# Mutational analysis of a minibinder modelled against ClpP

Target, the protease subunit of the ATP-dependent protease ClpP from Polynucleobacter: MRIEGVINADTLQKIQRELLGWKNQDPIPAGLIVLLNSPGGNGEIAMQIGRLLRQKNAQAFVTGHCESACVFILAGGVVRAAKTGTVGVHAGRLTITSRDGEIIKEIDASQSLENSFKLTSFNSMVNQYLFEMGIRNGLIDVMLSYKSKQTYKLTEMEMLEFGIVGFDNEYLRKRGDLFALLPKSERINRIQLYNRTLSVPKLCSSQSNDAFIKCYESVLLGKIPL

Starting binder, 84 residues: MLSKEELEELIKELAKELKDADSPEKIEKAFELIDKAIEGKSEEEKQEFFDRLFYQAFQLKDSEVPGVGQLIILIMLSAAENAQ

Structure prediction before any mutation:
């Protein structure tokens, strides 16, 4: 699945349609793969997308840039990957976009009491969302900084400290429980699982979402020859 | 905790074992190197290790460090296995 360009209501509708009938697949890593290249857009829509992706145990990879609202989608992944310098936030501003993803307003809390209230309400929503996604404290503080009008690129240290890159702990624990069952089945060991996982891109990459899931399941269960 | 340089050395060693993994022994060797690196570490230390290893491996291109693409998959499997 690719999420490219401005995040808007059409983006959400497309993703909902693509996820229709999709089923999470075991084992790691060949679940729902999401490729991100987006300048941002509507923050509330991005958080809705992130929740949908979390429900599917999505693995999120930044292929270009992931800025502003895109960071909320990245946070939704149970596996999150980005290169240094590709993840950015638009400090100190609340961006309001149209349904078409055009920026119609930027809210600066320093300009009015009403703007301060709207920003506080949105930041509370974001803080709750990031907590739910297993993102550590500090990311929202960077997003709220009024020190620059330019997009702030997260450092390697910040990305690791905030946990916007790496693995979701709850997801890993669930996968660890499944691996604890593998020694009882002599048919699948670490090496066999590794080799089957490596074959999924070759055997399944031409499939649509639903057909990919069926292909992926067949490969990992040993129903398709390697 | 390993330094950045130590992680980069480990990644190169792992990728070398995996780039043309035509035998179970090379794959098993790569798993053993990770198992040794996390031996005796707390759950928090293991989490930090896998997050950092994954992040650093993802910075590299398979065209420049052959086998790093395969290593990404091995890291994901090892992280899940050791998340207990």
């Amino acid at each position: 699945m690719r999420i490219e360009g401005v995040i808007n209501a059409d983006t959400l509708q497309k993703i909902q349609r693509e996820l229709l009938g999709w089923k999470n697949q075991d084992p790691i890593p060949a679940g729902l793969i999401v490729l991100l290249n987006s300048p941002g857009g509507n923050g509330e829509i991005a958080m809705q997308i992130g929740r949908l992706l979390r429900q599917k145990n999505a693995q999120a990879f930044v292929t270009g840039h992931c800025e502003s609202a895109c960071v909320f989608i990245l946070a939704g992944g149970v596996v999150r990957a980005a290169k240094t310098g590709t993840v950015g936030v638009h400090a100190g501003r609340l961006t309001i976009t149209s349904r078409d993803g055009e920026i119609i307003k930027e809210i600066d809390a320093s300009q009015s009491l009403e703007n301060s209230f709207k920003l506080t309400s949105f930041n509370s929503m974001v803080n709750q969302y990031l907590f739910e996604m297993g993102i550590r404290n500090g990311l929202i503080d960077v997003m709220l900084s009024y020190k620059s009008k330019q997009t702030y690129k997260l450092t390697e240290m910040e990305m690791l400290e905030f946990g916007i890159v790496g693995f979701d702990n709850e997801y890993l624990r669930k996968r660890g429980d499944l691996f604890a069952l593998l020694p009882k089945s002599e048919r699948i060991n670490r090496i066999q699982l590794y080799n089957r996982t490596l074959s999924v891109p070759k055997l399944c990459s031409s499939q649509s979402n639903d057909a990919f899931i069926k292909c992926y399941e067949s490969v990992l269960l040993g129903k398709i020859p390697l | 905790m390993l330094s950045k340089e130590e992680l980069e050395e480990l990644i190169k060693e792992l990728a070398k074992e995996l780039k043309d993994a035509d035998s179970p022994e090379k794959i098993e060797k790569a798993f053993e190197l990770i198992d040794k690196a996390i031996e005796g570490k707390s759950e928090e230390e293991k989490q930090e290790f896998f997050d950092r290893l994954f992040y650093q491996a993802f910075q590299l291109k398979d065209s420049e460090v052959p086998g790093v693409g395969q290593l990404i998959i091995l890291i994901m499997l090892s992280a899940a296995e050791n998340a207990q």

The target site comprised strands bearing Phe61, Val79 and Ala81, loops bearing Thr84 and Phe167, and helices bearing Glu156, Leu172 and Arg190 to Leu198. Binder helix 3 lay across the strands and loops, helix 2 faced the target's Tyr194, and helix 4 spanned Phe167 and Tyr194. All structures and effects were obtained by computation, with no experimental measurement.

Each design was compared with the template, the best sequence up to that point. Mutated residues belong to the binder, and their contact partners to the target.

## Ile73Met and Ala80Gln

With Ile73Met and Ala80Gln, predicted binding weakened greatly. In helix 4, Ile73 had rested on Tyr194, Thr197 and Leu198, and Ala80 on Arg175. The longer side chains may have crowded these surfaces, but no reliable pose emerged to confirm this.

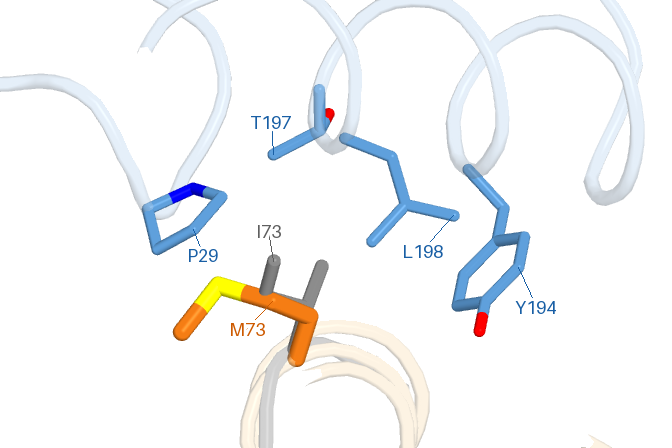
Ile73Met, overlaid on the template pose near target Tyr194, Thr197 and Leu198, with the old side chain gray, the new one orange and the target blue. Here and below, any dashes link polar atoms that lie close in one sampled model; some don't hold up in repeat predictions, and the text doesn't count them.

## Gln47Thr, Met76Ile and Ala83Ile

When Gln47Thr, Met76Ile and Ala83Ile were made, modelled recognition deteriorated sharply. The shorter Thr47 lost the hydrogen bond to Asn169, and Ile76 gave up methionine's contacts with Pro29 and Phe167, although Ile83 still met Leu172. Binder Ile73 and Leu77 both left Tyr194, suggesting that helix 4 sat less well.

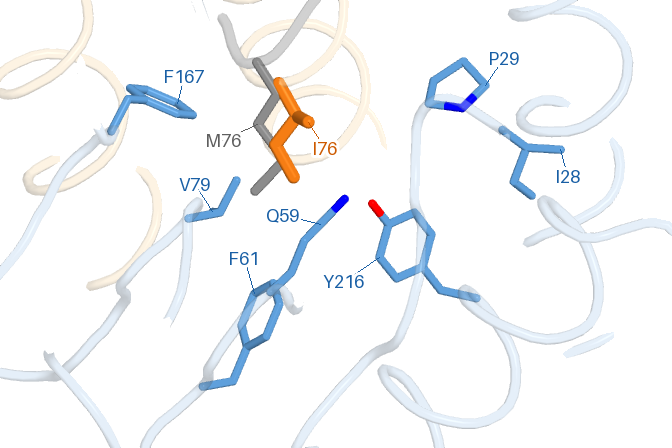
Met76Ile beside target Pro29 and Phe167.

## Leu77Val and Ala79Val

The pair Leu77Val and Ala79Val was predicted to be probably neutral. Val77 kept Leu193 and exchanged Tyr194 for Arg190, while Val79 kept Leu172 but lost Phe167. Gains elsewhere, including a salt bridge from binder Glu28 to Arg190, may have compensated. The template was retained.

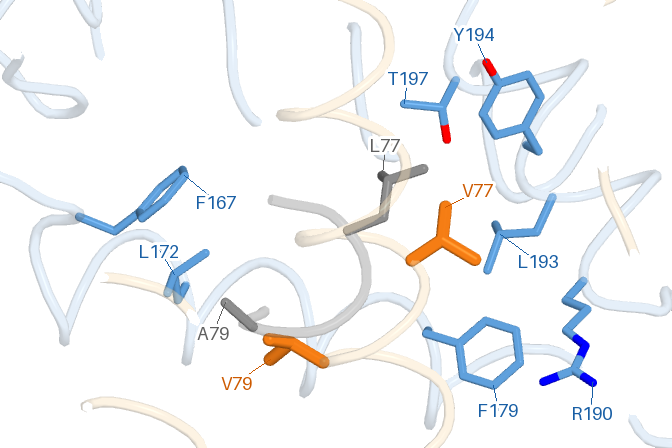
Leu77Val and Ala79Val among target Phe167, Leu172, Arg190 and Leu193.

## Leu18Met, Phe54Pro and Met76Leu

With Leu18Met, Phe54Pro and Met76Leu, computed binding fell steeply, and the binder could not be placed with confidence. Leu18 had contacted Tyr194, Met76 had reached Pro29 and Phe167, and Phe54 had covered Val79, Ala81 and Phe167. Proline was the natural suspect, since it removed that ring and tends to break helices, but it was not tested alone.

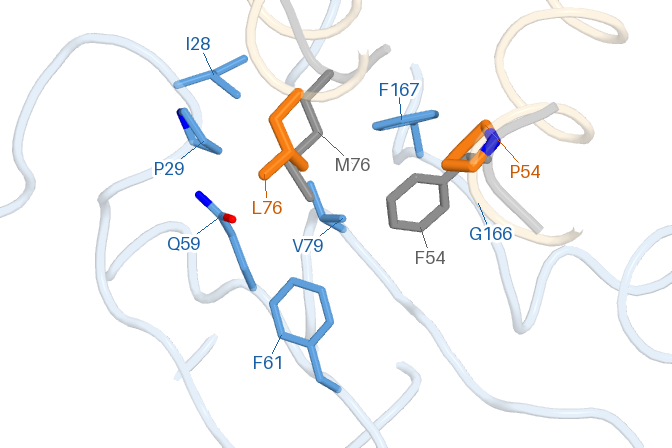
Met76Leu and Phe54Pro, overlaid on the template pose near target Pro29, Val79 and Phe167.

## Asp51Asn and Tyr55Phe

Once Asp51Asn and Tyr55Phe were introduced, predicted recognition improved. Asn51 preserved the contact with Gly166 and the hydrogen bond to the Phe167 backbone. Phe55 lost the hydrogen bond to Thr84 but remained against Glu156, Met159, Leu160 and Val165. Shedding a charge and a hydroxyl may have made this face of helix 3 cheaper to bury. This design became the template.

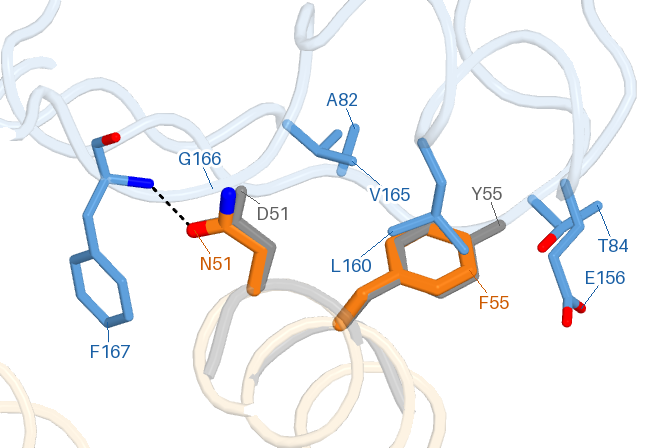
Tyr55Phe and Asp51Asn near target Thr84, Leu160, Gly166 and Phe167.

## Gln47His, Gln70Met and Ile73Thr

Gln47His, Gln70Met and Ile73Thr gave what was probably a worse binder in the model. His47 touched Asn169 without hydrogen bonding, and Met70 lost an already marginal contact. The smaller, more polar Thr73 kept Tyr194 but released Thr197 and Leu198, plausibly leaving this largely nonpolar patch less covered.

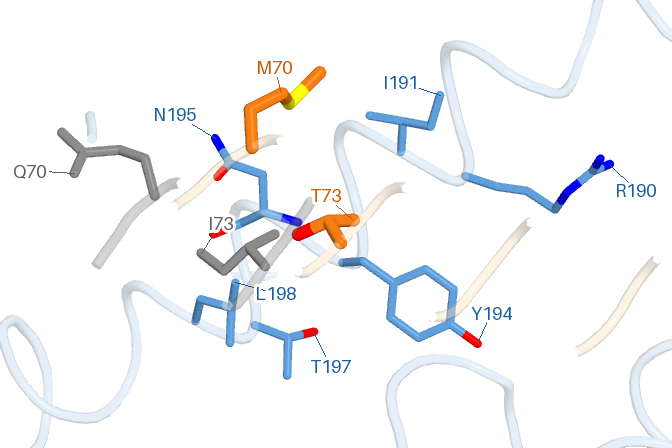
Ile73Thr and Gln70Met near target Tyr194, Thr197 and Leu198.

## Phe31Gln, Leu77Tyr and Ala79Met

With Phe31Gln, Leu77Tyr and Ala79Met, predicted binding weakened severely and no dependable pose was found. Glutamine replaced a helix 2 ring that had lain on Arg190 and Tyr194. Tyr77 and Met79 added bulk facing Leu193 and Phe167, respectively. Either lost packing or crowding could have been responsible.

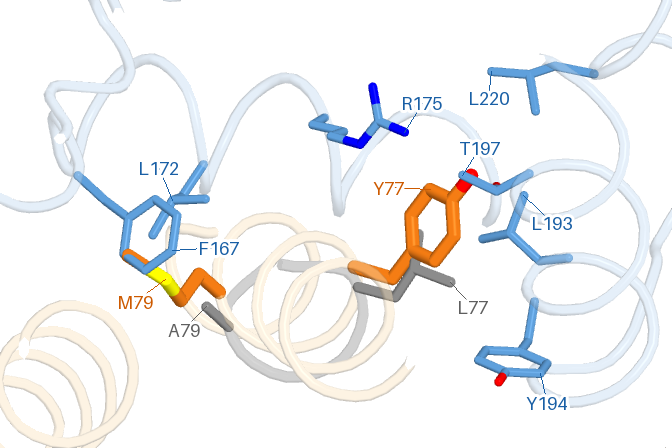
Leu77Tyr and Ala79Met, overlaid on the template pose near target Phe167, Leu172, Leu193 and Tyr194.

## Ile27Val, Gln56Glu and Glu81Tyr

After Ile27Val, Gln56Glu and Glu81Tyr, modelled recognition continued essentially unaltered. Val27 still reached Ile191 and Tyr194. Glu56 traded a hydrogen bond to Glu156 for a like-charge approach, and Tyr81 forfeited the Arg190 salt bridge without finding a stable partner. These apparent losses cost surprisingly little, and the template stood.

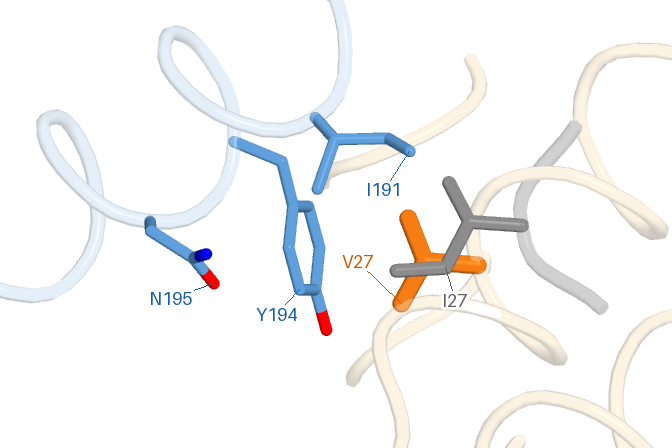
Ile27Val beside target Ile191 and Tyr194.

## Leu74Glu, Ala83Leu and Gln84Thr

Leu74Glu, Ala83Leu and Gln84Thr were predicted to yield a much poorer binder. The pose shifted, and residue 74 left Tyr194 to form a salt bridge with Arg175. At the binder's C-terminus, Leu83 kept Leu172 and Thr84 met Gly176, but both lost Arg173. The new charge pair apparently could not make up for the displaced packing.

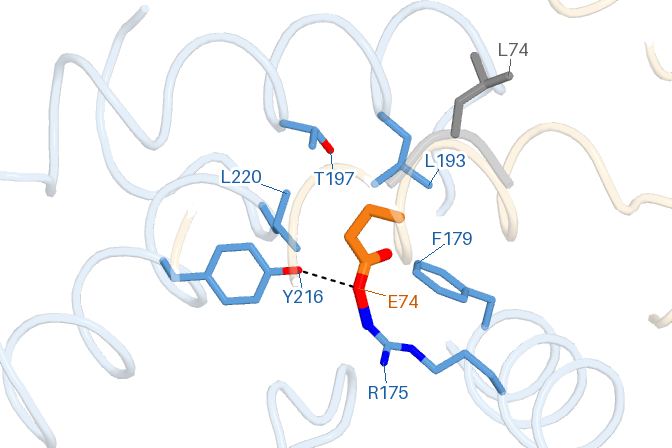
Leu74Glu near target Arg175 and Leu193, with the earlier binder overlaid on the new pose.

## Leu74Val and Gln84Asp

With Leu74Val and Gln84Asp, computed binding weakened. Asp84 kept its backbone hydrogen bond to Arg173, whereas Val74 no longer held Tyr194, and binder Pro24 lost Ile191. The contacts pointed toward valine's shorter reach, although the added charge could not be excluded.

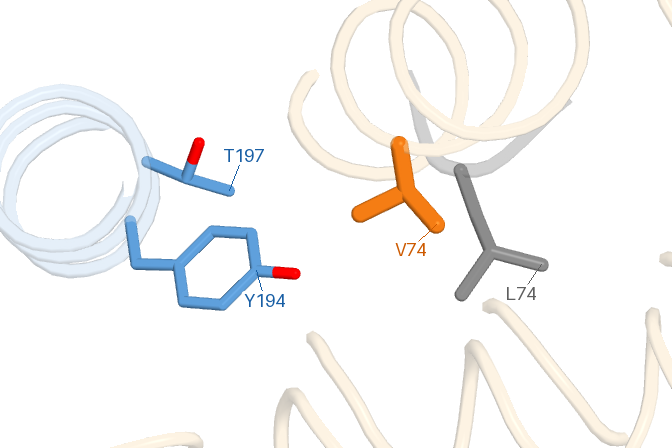
Leu74Val beside target Tyr194 and Thr197.

## Pro24Leu, Phe54Trp and Gln84Phe

When Pro24Leu, Phe54Trp and Gln84Phe were combined, predicted recognition deteriorated greatly. Leu24 left Ile191 and only grazed Asn195, and Phe84 exchanged Arg173 for Gly176 and Asp177. Trp54 kept the old partners and added Phe61, Gly166 and a hydrogen bond to the Arg80 backbone. This broader footprint did not rescue the design.

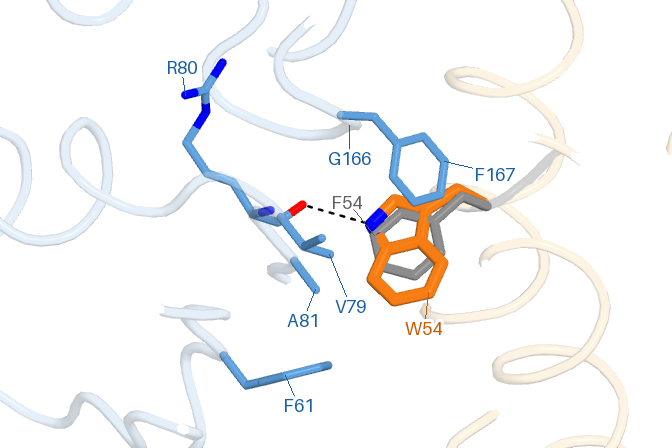
Phe54Trp among target Phe61, Val79, Arg80, Ala81 and Phe167.

## Gln70Glu and Leu77Ala

Gln70Glu with Leu77Ala was probably neutral for predicted binding, leaving the template in place. Glu70 settled on Leu198, and Ala77 kept Leu193 while losing Tyr194. As with Val77, binder Glu28 paired with Arg190, so a small residue here seemed tolerable, perhaps through compensation by helix 2.

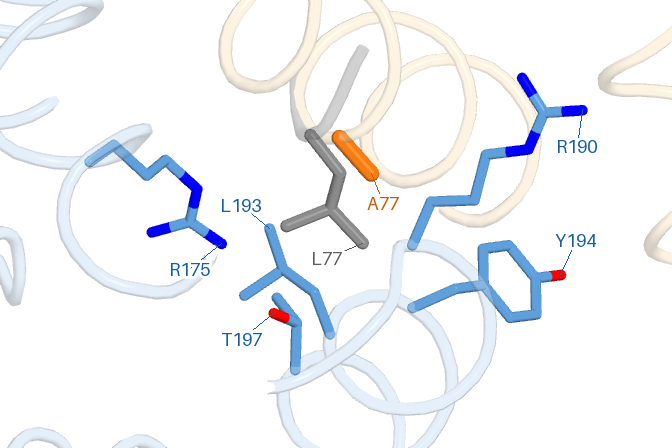
Leu77Ala near target Arg190, Leu193 and Tyr194.

## Gln70Glu, Met76Gln and Glu81Tyr

With Gln70Glu, Met76Gln and Glu81Tyr, predicted binding improved. Glu70 remained peripheral. Gln76 stayed on Phe167 and added a hydrogen bond to target Gln59. Tyr81 now lay against Arg190 and Leu193 and hydrogen bonded to the Arg190 backbone, while binder Glu28 supplied a salt bridge in place of Glu81's. Binder Lys61 also gained a backbone hydrogen bond to Lys83.

Glu70 and Tyr81 had each appeared in neutral designs, which suggested a role for Gln76 or for the combination. All three mutations entered the template.

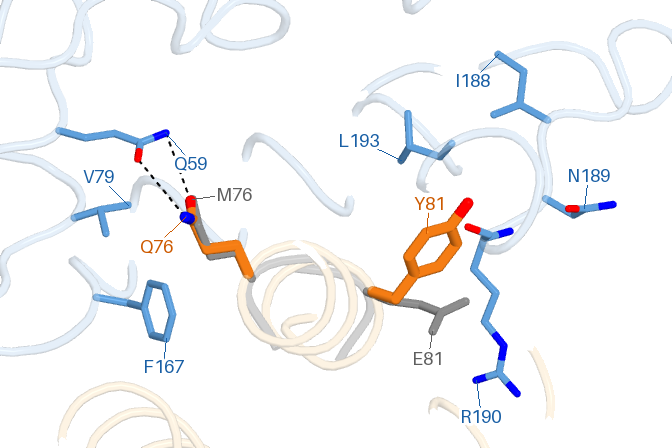
Met76Gln and Glu81Tyr near target Gln59, Phe167, Arg190 and Leu193.

## Leu18Gln and Phe31His

After Leu18Gln and Phe31His, modelled recognition declined. Both polar replacements lost Tyr194, although His31 retained Arg190. Binder Ile73 also left Tyr194, and the Glu28 salt bridge disappeared. The tyrosine appeared to favor a hydrophobic surround.

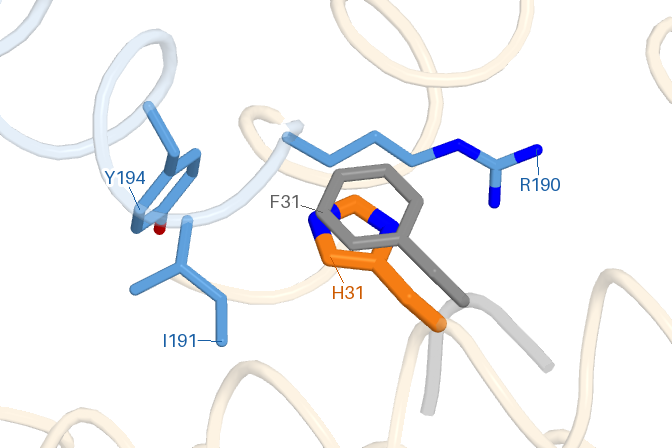
Phe31His near target Arg190 and Tyr194.

## Ile73Val and Ala79Thr

Ile73Val and Ala79Thr produced a probably weaker binder by prediction. Val73 still met Tyr194, Thr197 and Leu198, and Thr79 still met Phe167 and Leu172. Elsewhere, binder Phe50 lost Phe167 and Lys61 lost its hydrogen bond. A looser fit at 73 or a hydroxyl in the nonpolar setting of 79 may have contributed.

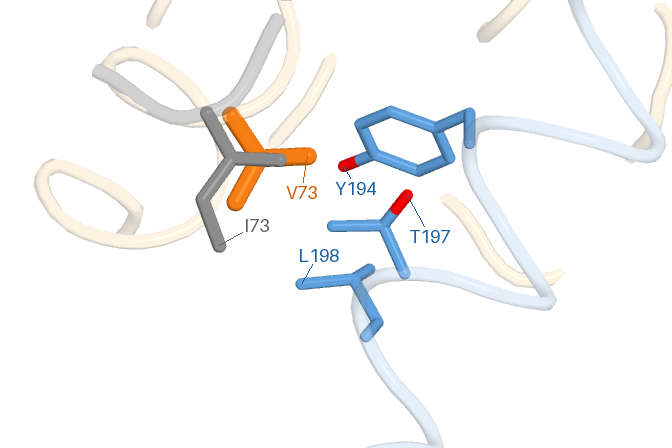
Ile73Val against target Tyr194, Thr197 and Leu198.

## Phe50Arg, Leu74Ala and Ala83Ser

With Phe50Arg, Leu74Ala and Ala83Ser, computed binding weakened. The three positions kept their respective partners, Phe167, Tyr194 and Leu172, so the contacts did not explain the result. Each mutation did, however, reduce hydrophobic character against a largely nonpolar side chain.

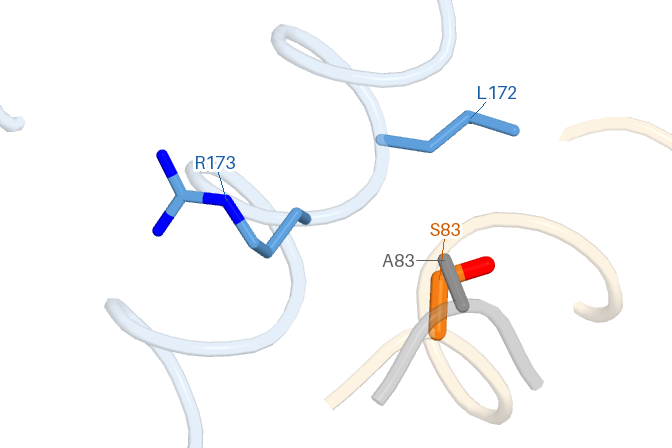
Ala83Ser near target Leu172 and Arg173.

## Lys4Arg, Phe55Ser and Ile75Val

When Lys4Arg, Phe55Ser and Ile75Val were made, predicted recognition held steady. Arg4 conserved the Glu156 salt bridge, and Val75 stayed on Phe167. Ser55 only brushed Leu160 and Val165, so the ring appeared dispensable in this context, possibly offset by a new salt bridge from binder Asp62 to Lys83. The template was unchanged.

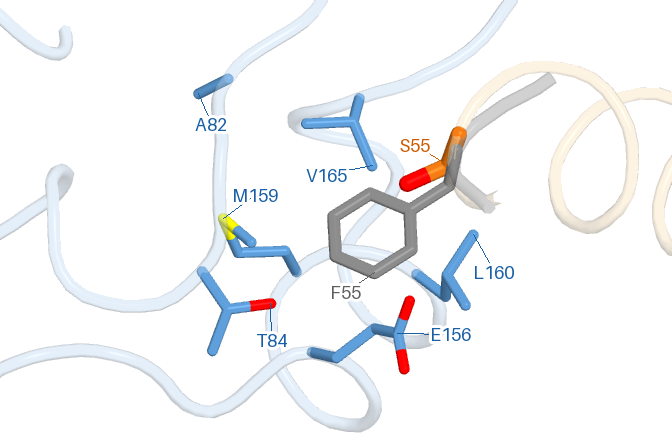
Phe55Ser near target Glu156, Met159, Leu160 and Val165.

## The final design and the preferences of the site

The best design carried Asp51Asn, Tyr55Phe, Gln70Glu, Met76Gln and Glu81Tyr. It had a confidently modelled interface and was predicted to bind better than the starting sequence.

Final binder: MLSKEELEELIKELAKELKDADSPEKIEKAFELIDKAIEGKSEEEKQEFFNRLFFQAFQLKDSEVPGVGELIILIQLSAAYNAQ

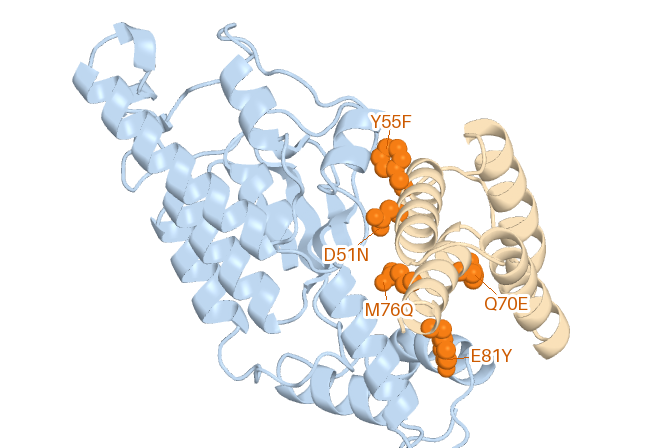
The final complex, with the target pale blue, the binder pale orange and the mutated side chains as orange spheres.

Because mutations came in groups, preferences at single positions remained inferences. The predictions favored hydrophobic cover over two target regions. Binder Leu18, Phe31, Ile73 and Leu74 surrounded Tyr194, with Pro24 on neighboring Ile191. Binder Phe50, Phe54 and a small nonpolar residue at 79 enclosed Phe167, while Phe58 extended the cover onto the strands.

Polar groups were favored where they had partners: binder Gln47 with Asn169, Asn51 with the Phe167 backbone, Gln76 with target Gln59, and Tyr81 and Glu28 with Arg190. Binder positions 27, 55, 75 and 77 tolerated smaller side chains.

The predictions argued against polar or shortened residues at binder positions 18, 31, 73 and 74, proline within helix 3, and large side chains at 79, 80 or 83. They also gave no support to trading the packing around Tyr194 for a salt bridge.